# Mutating a minibinder against a CGNR zinc finger protein

The target was a CGNR zinc finger domain-containing protein from Streptomycetaceae, or possibly one domain of it. Its site combined loops and helices, with hydrophobic side chains and accessible backbone groups. The binder had 72 residues.

Target sequence: MEESELDLDLAVELVNAFTLAGTDGTLTDVRSGADVLRRLEGHELSAELSEDDLPALGKLSAELAPVFAAGTVAEAVSVLDPLLRDAVVPARLVEDAEGSGVARWGWGRDQQGMDAMRTRLLAALAAHLVRHGTKRTGVCRADPCRCVFVDRSRARTRRYCCDRCNDRAAATAYRRRQD

Starting binder: SREKEYKKLLLKRVKYYLEQGYIELAYNFYKFNGGSGELLDMLKKALEAEEKGEDVKESVKKIIEIIEEELK

The two are predicted to dock like this:
Amino acid sequence: MEESELDLDLAVELVNAFTLAGTDGTLTDVRSGADVLRRLEGHELSAELSEDDLPALGKLSAELAPVFAAGTVAEAVSVLDPLLRDAVVPARLVEDAEGSGVARWGWGRDQQGMDAMRTRLLAALAAHLVRHGTKRTGVCRADPCRCVFVDRSRARTRRYCCDRCNDRAAATAYRRRQD
Amino acid sequence: SREKEYKKLLLKRVKYYLEQGYIELAYNFYKFNGGSGELLDMLKKALEAEEKGEDVKESVKKIIEIIEEELK
């Protein structure tokens, strides 16, 4: 998975860490900032996070969530562009790995902590929007879940954040037809 | 019911954030997870007061008391 795709996955996990339903659509009783931090583990940008970052993480989550909810490119641009203008420092042009012969844009390389995370996640969302429009980003339709997702399927018809929410919605629809 | 369970969990997390002093986080969390009505307005007013540098301890305490009553 490319670095930008890993950053996009972190954006999804960050938004979903601040929803009531988990990534799998299960309602969760969030008890502490430690639960949020555990959800974000495994990404390099998360390595030095602590509970002191919780307000900043929550703010970033709230800024990113509307991008996934946008129904049109124009709407997504209206949300994302101001955030980019506020956050973005010049990208660095870098060789991907020493001797690889592959160049890439390096976002957030001269920033630390939450500033680096914000810049990289915004850049990943912007890159995704440029490539795919809004067709692959979405919000779960299995009430009451509001988890966000990226649809990587070929058909681009995903309506739910996970299989559990899909199954739950199917069961609800079946019961309504049984009247 | 799932709707009652959802509201209970929503309020518990909002209360948790308020007890930690995270008013902006509490407001954003409540708003984006379907919170509405008078409680949302109270959270917004508390956030605005904090941003102005006003003492918000009593307003936060009142919000917590309302949440606790709802959770009974």

The binder's first helix lay along the target's loop from Leu27 to Ser32, its second reached Leu54 and Ala62, and both touched Phe18 and Leu20. All structures and binding changes here were computed, not observed in experiments. Each step mutated the template, meaning the best binder so far, and was compared with it.

1. Arginine in place of Lys12 and tyrosine in place of Phe29 loosened the predicted hold. Lys12 had only grazed the target's Asp29, whereas Phe29, on the second helix, had rested on its Phe18 and Leu20. A hydroxyl may suit that greasy patch poorly, but the variant had no reliable placement and neither mutation was tested alone.

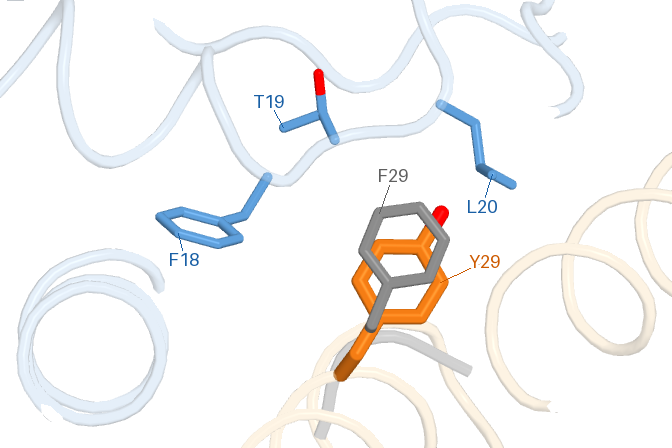
Tyrosine (orange) in place of Phe29 (gray), beside the target's Phe18, Thr19 and Leu20 (blue). Here and below, any dashes link polar atoms that lie close in one sampled model; a bond that most other predictions lack is treated as absent in the text.

2. With methionine in place of Tyr6 and arginine in place of Tyr17, modelled binding went down. Both rings came from the first helix, Tyr6 covering the target's Leu20, Leu27 and Pro144, and Tyr17 its Phe18. Lost aromatic packing was a plausible cause, though the new pose was uncertain.

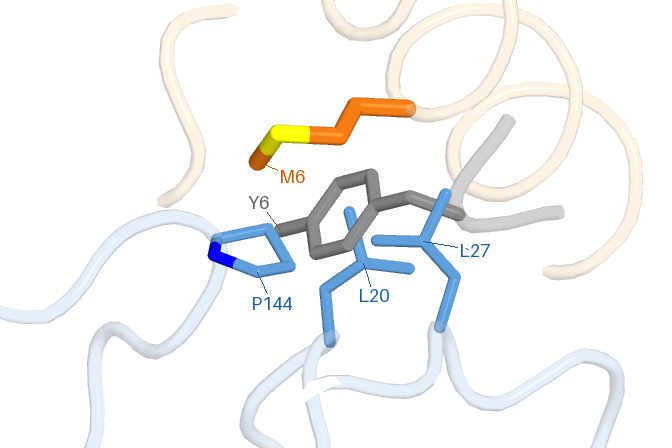
Methionine in place of Tyr6, near the target's Leu20, Leu27 and Pro144.

3. Phenylalanine in place of Tyr6 compromised predicted affinity. Only a hydroxyl was removed, and it had made no hydrogen bond to the target. The old contacts did not explain the loss, and no dependable new ones emerged.

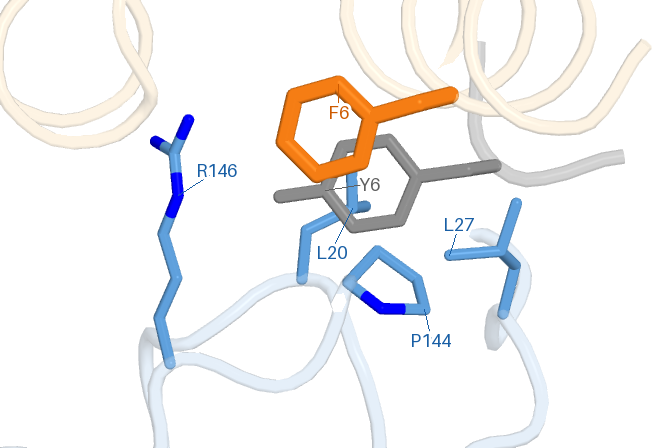
Phenylalanine in place of Tyr6, with the target's Leu20, Leu27, Pro144 and Arg146.

4. Proline in place of Leu9 and valine in place of Phe29 gave a binder expected to be looser, with no settled pose. Leu9 had nestled against the target's Leu20 and Leu27 through Asp29. Proline probably disturbed the first helix, and valine offered less surface than the ring it replaced.

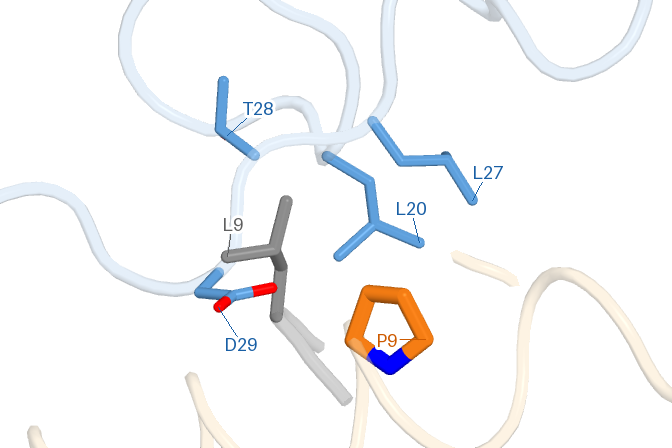
Proline in place of Leu9, beside the target's Leu20, Leu27, Thr28 and Asp29.

5. Tyrosine in place of both Arg13 and Phe32 tightened the predicted hold, and this became the template. Position 13 traded a backbone hydrogen bond at the target's Ala17 and packing on Val30 for both kinds of contact at Arg31. Phe32 had found no steady partner, but Tyr32 reached the target's Thr19 and Ala65. Either mutation might have outweighed the packing lost between Tyr16 and the target's Arg31, and between Leu25 and its Gly58.

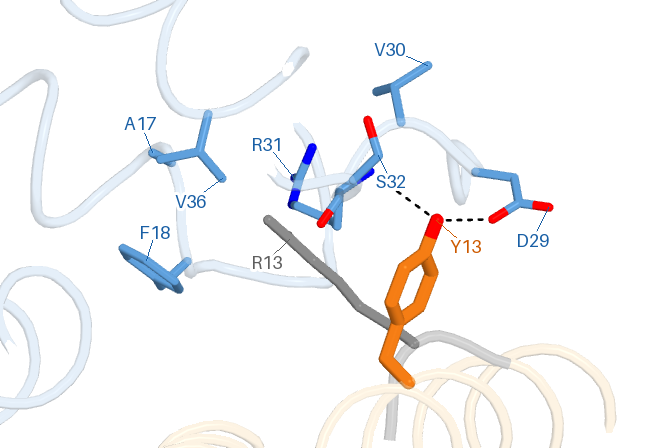
Tyrosine in place of Arg13, near the target's Ala17, Val30 and Arg31.

6. With tyrosine in place of Leu10, computed binding fell, and the binder could not be placed reliably. Leu10 had met the target's Leu20, where a larger ring with a polar tip may have fitted badly.

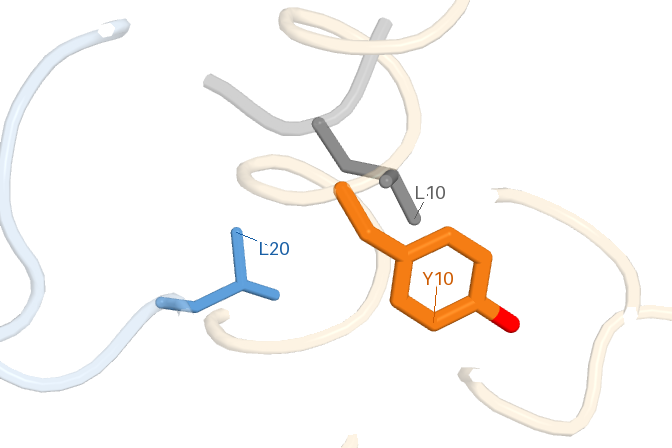
Tyrosine in place of Leu10, beside the target's Leu20.

7. Lysine in place of Tyr6 and leucine in place of Tyr16 severely compromised predicted affinity. In this template Tyr6 leaned on the target's Leu20, while Tyr16 merely brushed its Ser32 and Gly33. These modest contacts hardly explained so large a drop, and the new arrangement was unresolved.

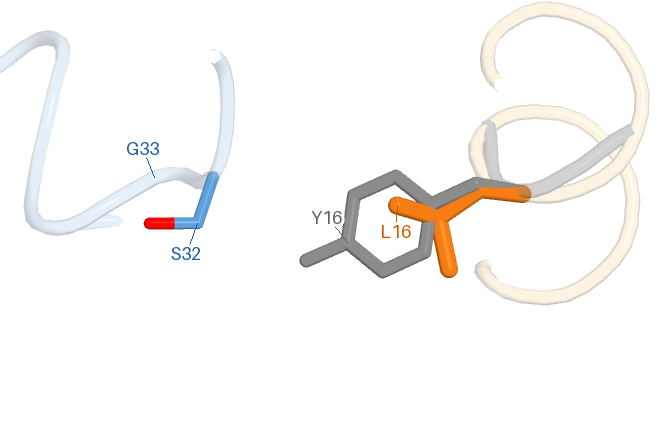
Leucine in place of Tyr16, laid onto the template's pose by the target's Ser32 and Gly33.

8. Histidine in place of Phe29 gave a binder expected to be far looser, without a convincing pose. The ring facing the target's Phe18 and Leu20 had become smaller and more polar. This suggested that hydrophobicity mattered there beyond aromatic shape, consistent with step 1.

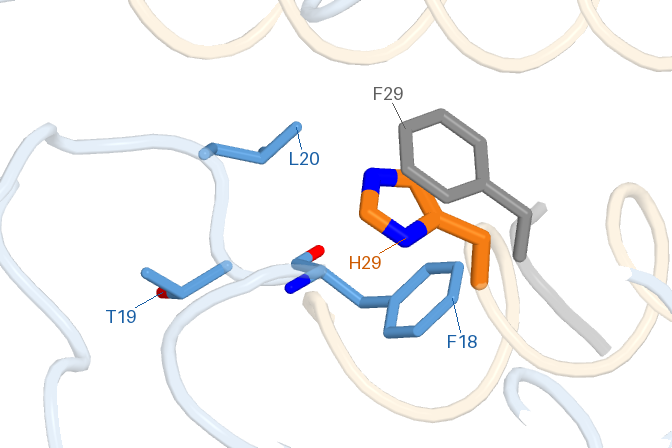
Histidine in place of Phe29, with the target's Phe18, Thr19 and Leu20.

9. Histidine in place of Leu25 left the modelled hold much weaker and the pose in doubt. From the second helix, Leu25 had sat against the target's Phe18 and Leu54, neither of whose side chains could satisfy a polar ring's hydrogen-bonding needs, a likely reason for the loss.

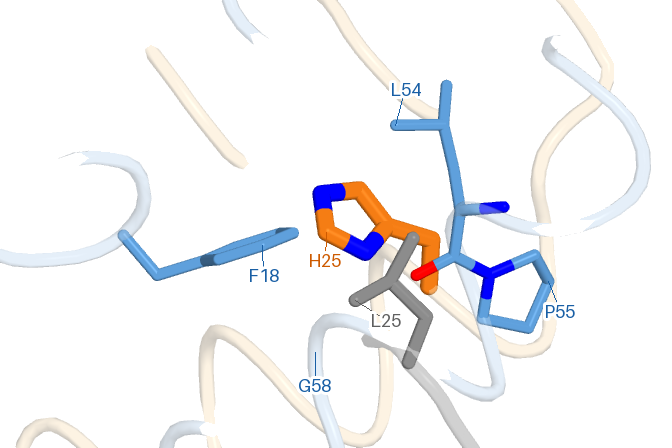
Histidine in place of Leu25, near the target's Phe18, Leu54, Pro55 and Gly58.

10. With isoleucine in place of Glu5, glutamine in place of Lys12, and alanine in place of Leu10 and Leu25, predicted binding dropped sharply. Glu5 had scarcely reached the target's Leu27, but Lys12 had by now formed a salt bridge with its Asp29. Losing that charge and trimming both interface leucines could each have hurt; no trustworthy pose remained.

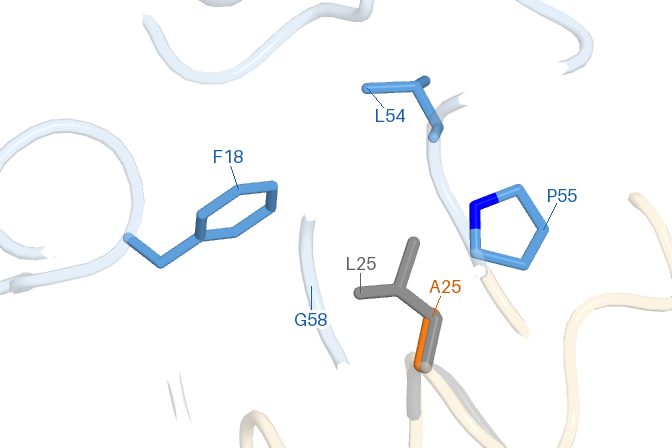
Alanine in place of Leu25, laid onto the template's pose by the target's Phe18 and Leu54.

11. Glutamine in place of Tyr13 greatly improved predicted affinity and was carried forward. It kept the packing and backbone hydrogen bond at the target's Arg31 and added contact with Val30. On the second helix, Tyr32 gained a hydrogen bond to the target's Arg146 backbone, and Asn33 met its Thr19. The slimmer, flexible amide perhaps let the whole binder seat better.

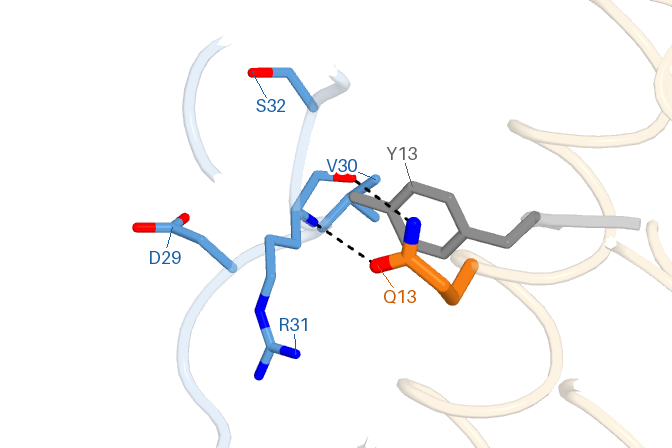
Glutamine in place of Tyr13, along the target's Asp29, Val30, Arg31 and Ser32.

12. Phenylalanine in place of Gln13, aspartate in place of Asn28, arginine in place of Tyr32 and glutamate in place of Lys57 left the computed hold far looser. Position 28 still touched the target's Ala62, and position 57 stayed off the interface. Phe13 packed more widely, and Arg32 found new hydrogen bonds around the target's Phe18 and Ser61. However, the bonds to the Arg31 and Arg146 backbones disappeared, which may have mattered more.

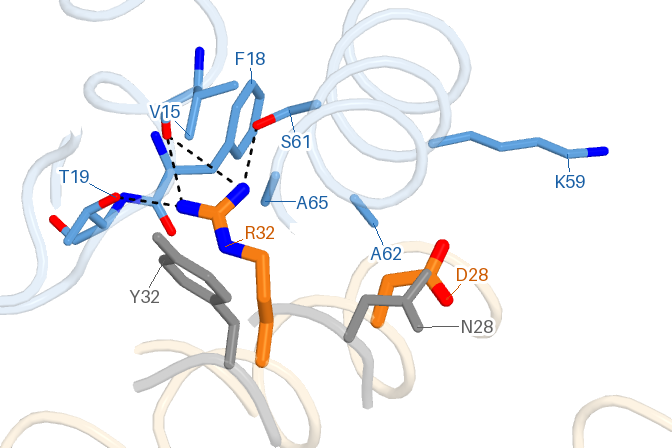
Arginine in place of Tyr32 and aspartate in place of Asn28, near the target's Phe18, Ser61 and Ala62.

13. With phenylalanine in place of both Leu10 and Leu25, modelled binding fell steeply and no clear pose emerged. Both positions remained hydrophobic, so the rings may simply have been too bulky against the target's Leu20, Phe18 and Leu54.

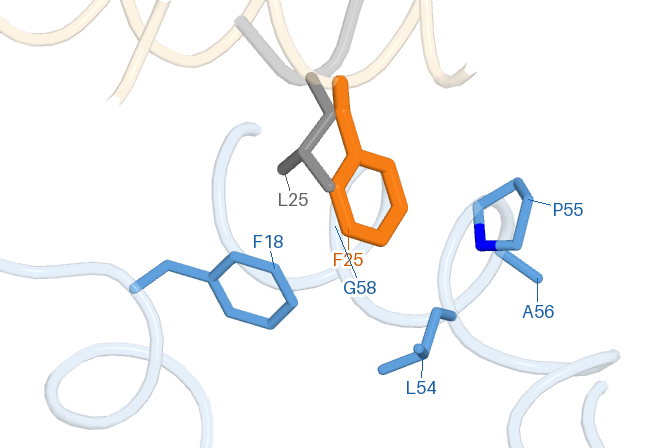
Phenylalanine in place of Leu25, beside the target's Phe18, Leu54 and Pro55.

14. Lysine in place of Tyr6, methionine in place of Leu10, histidine in place of Gln13 and tryptophan in place of Tyr22 reduced predicted affinity. Met10 and His13 preserved the old contacts, and Trp22 added the target's Glu51, but Lys6 gave up its Leu27 and Pro144. Tyr32's hydrogen bond also moved from the target's Arg146 to Thr19, and Asn28 left its Ala62. No single cause stood out.

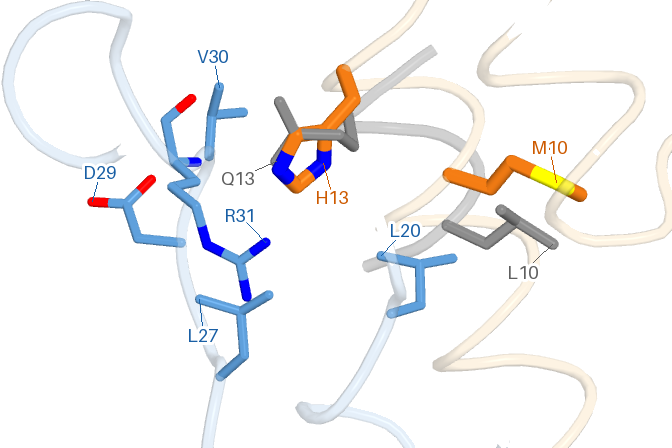
Histidine in place of Gln13 and methionine in place of Leu10, near the target's Leu20, Val30 and Arg31.

15. Aspartate in place of Arg2, alanine in place of Tyr6, phenylalanine in place of Tyr22 and tryptophan in place of Tyr32 gave a binder expected to be tighter, which became the template. Trp32 kept the target's Ala65 and Arg146, reached Ala69 and Val139, and added a main-chain hydrogen bond to Arg146. Asp2 sacrificed contacts but removed a positive charge near the target's Arg168. Ala6 retained only Pro144 on the target, while Phe22, in the binder's loop, still covered Leu54 and Pro55. Glu24 also gained a salt bridge to the target's Lys59. Broader packing and reduced repulsion may both have helped.

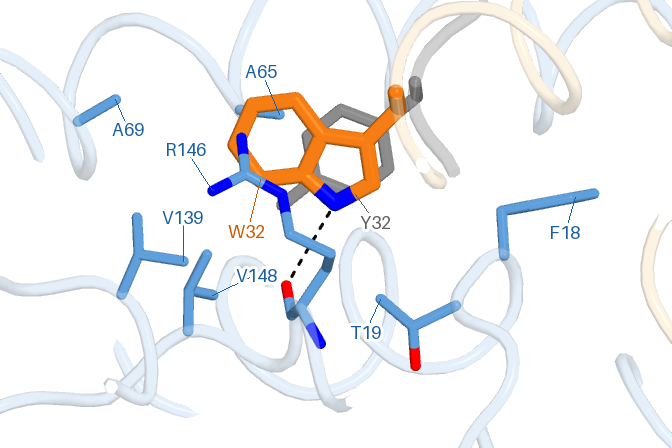
Tryptophan in place of Tyr32, among the target's Ala65, Ala69, Val139 and Arg146.

16. Glutamine in place of Glu24 and phenylalanine in place of Asn33 left the predicted hold much looser. The salt bridge to the target's Lys59 vanished. Phe33 still packed, but lost asparagine's hydrogen bonds to the target's Phe18 and Leu20 backbone, while neighbouring Trp32 slipped off its Ala69. Added bulk apparently could not replace these polar contacts.

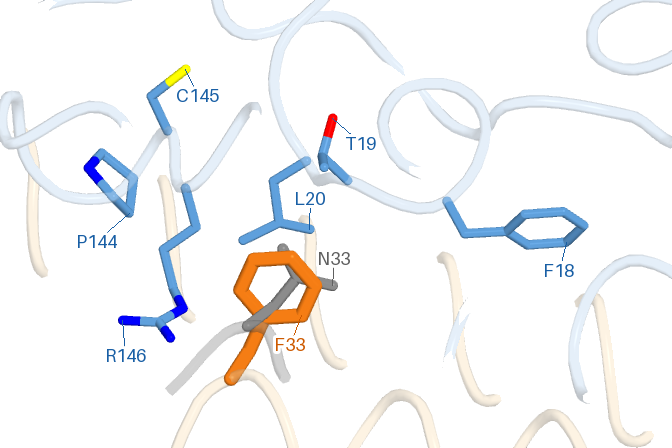
Phenylalanine in place of Asn33, near the target's Thr19, Leu20 and Arg146.

17. With valine in place of Gln13 and arginine in place of Trp32, computed binding declined heavily, leaving no credible pose. Valine's side chain could not hydrogen-bond to the target's Arg31, and arginine probably matched its Ala69 and Val139 less well than the indole had.

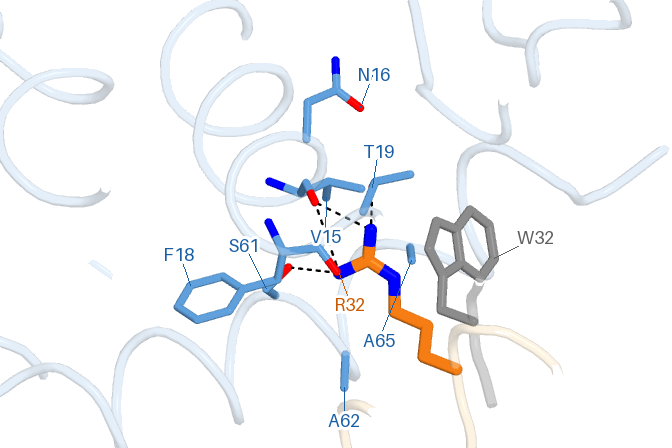
Arginine in place of Trp32, with the target's Val15, Phe18, Thr19 and Ala65.

18. Tyrosine in place of Leu9, serine in place of Tyr16, leucine in place of Phe22 and isoleucine in place of Asn33 gave a binder expected to be far weaker. Its placement was uncertain, but Tyr9 may have crowded the target's loop from Leu27 to Val30. Positions 16 and 22 also lost their packing rings, and Ile33 lacked the amide for bonding to the target's backbone.

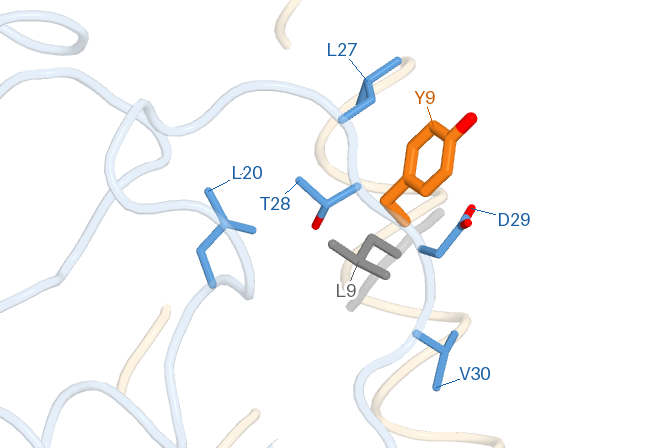
Tyrosine in place of Leu9, beside the target's Leu20 and Leu27 through Val30.

The best design came from step 15 and was predicted to bind far better than the start. It differed by Asp2, Ala6, Gln13, Phe22 and Trp32.

Final binder: SDEKEAKKLLLKQVKYYLEQGFIELAYNFYKWNGGSGELLDMLKKALEAEEKGEDVKESVKKIIEIIEEELK

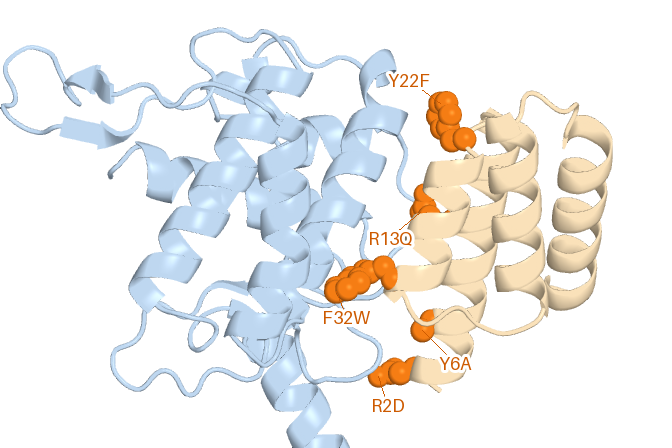
The final complex, with the target pale blue, the binder pale orange and side chains changed from the start as orange spheres.

The predictions favored a closely fitted hydrophobic centre over the target's Phe18 and Leu20, supplied by the binder's Leu9, Leu10, Leu25 and Phe29. Around it they favored amides bonding to the target's backbone: Asn33, and Gln13, the only improvement isolated by a single mutation. A large aromatic at binder position 32, an acid at 24 facing the target's Lys59, and no positive charge near its Arg168 also appeared helpful, though only on evidence from combined mutations. They argued against polar or resized side chains in the centre, proline in the first helix, arginine at 32, and trading hydrogen bonds to the target's backbone for hydrophobic bulk.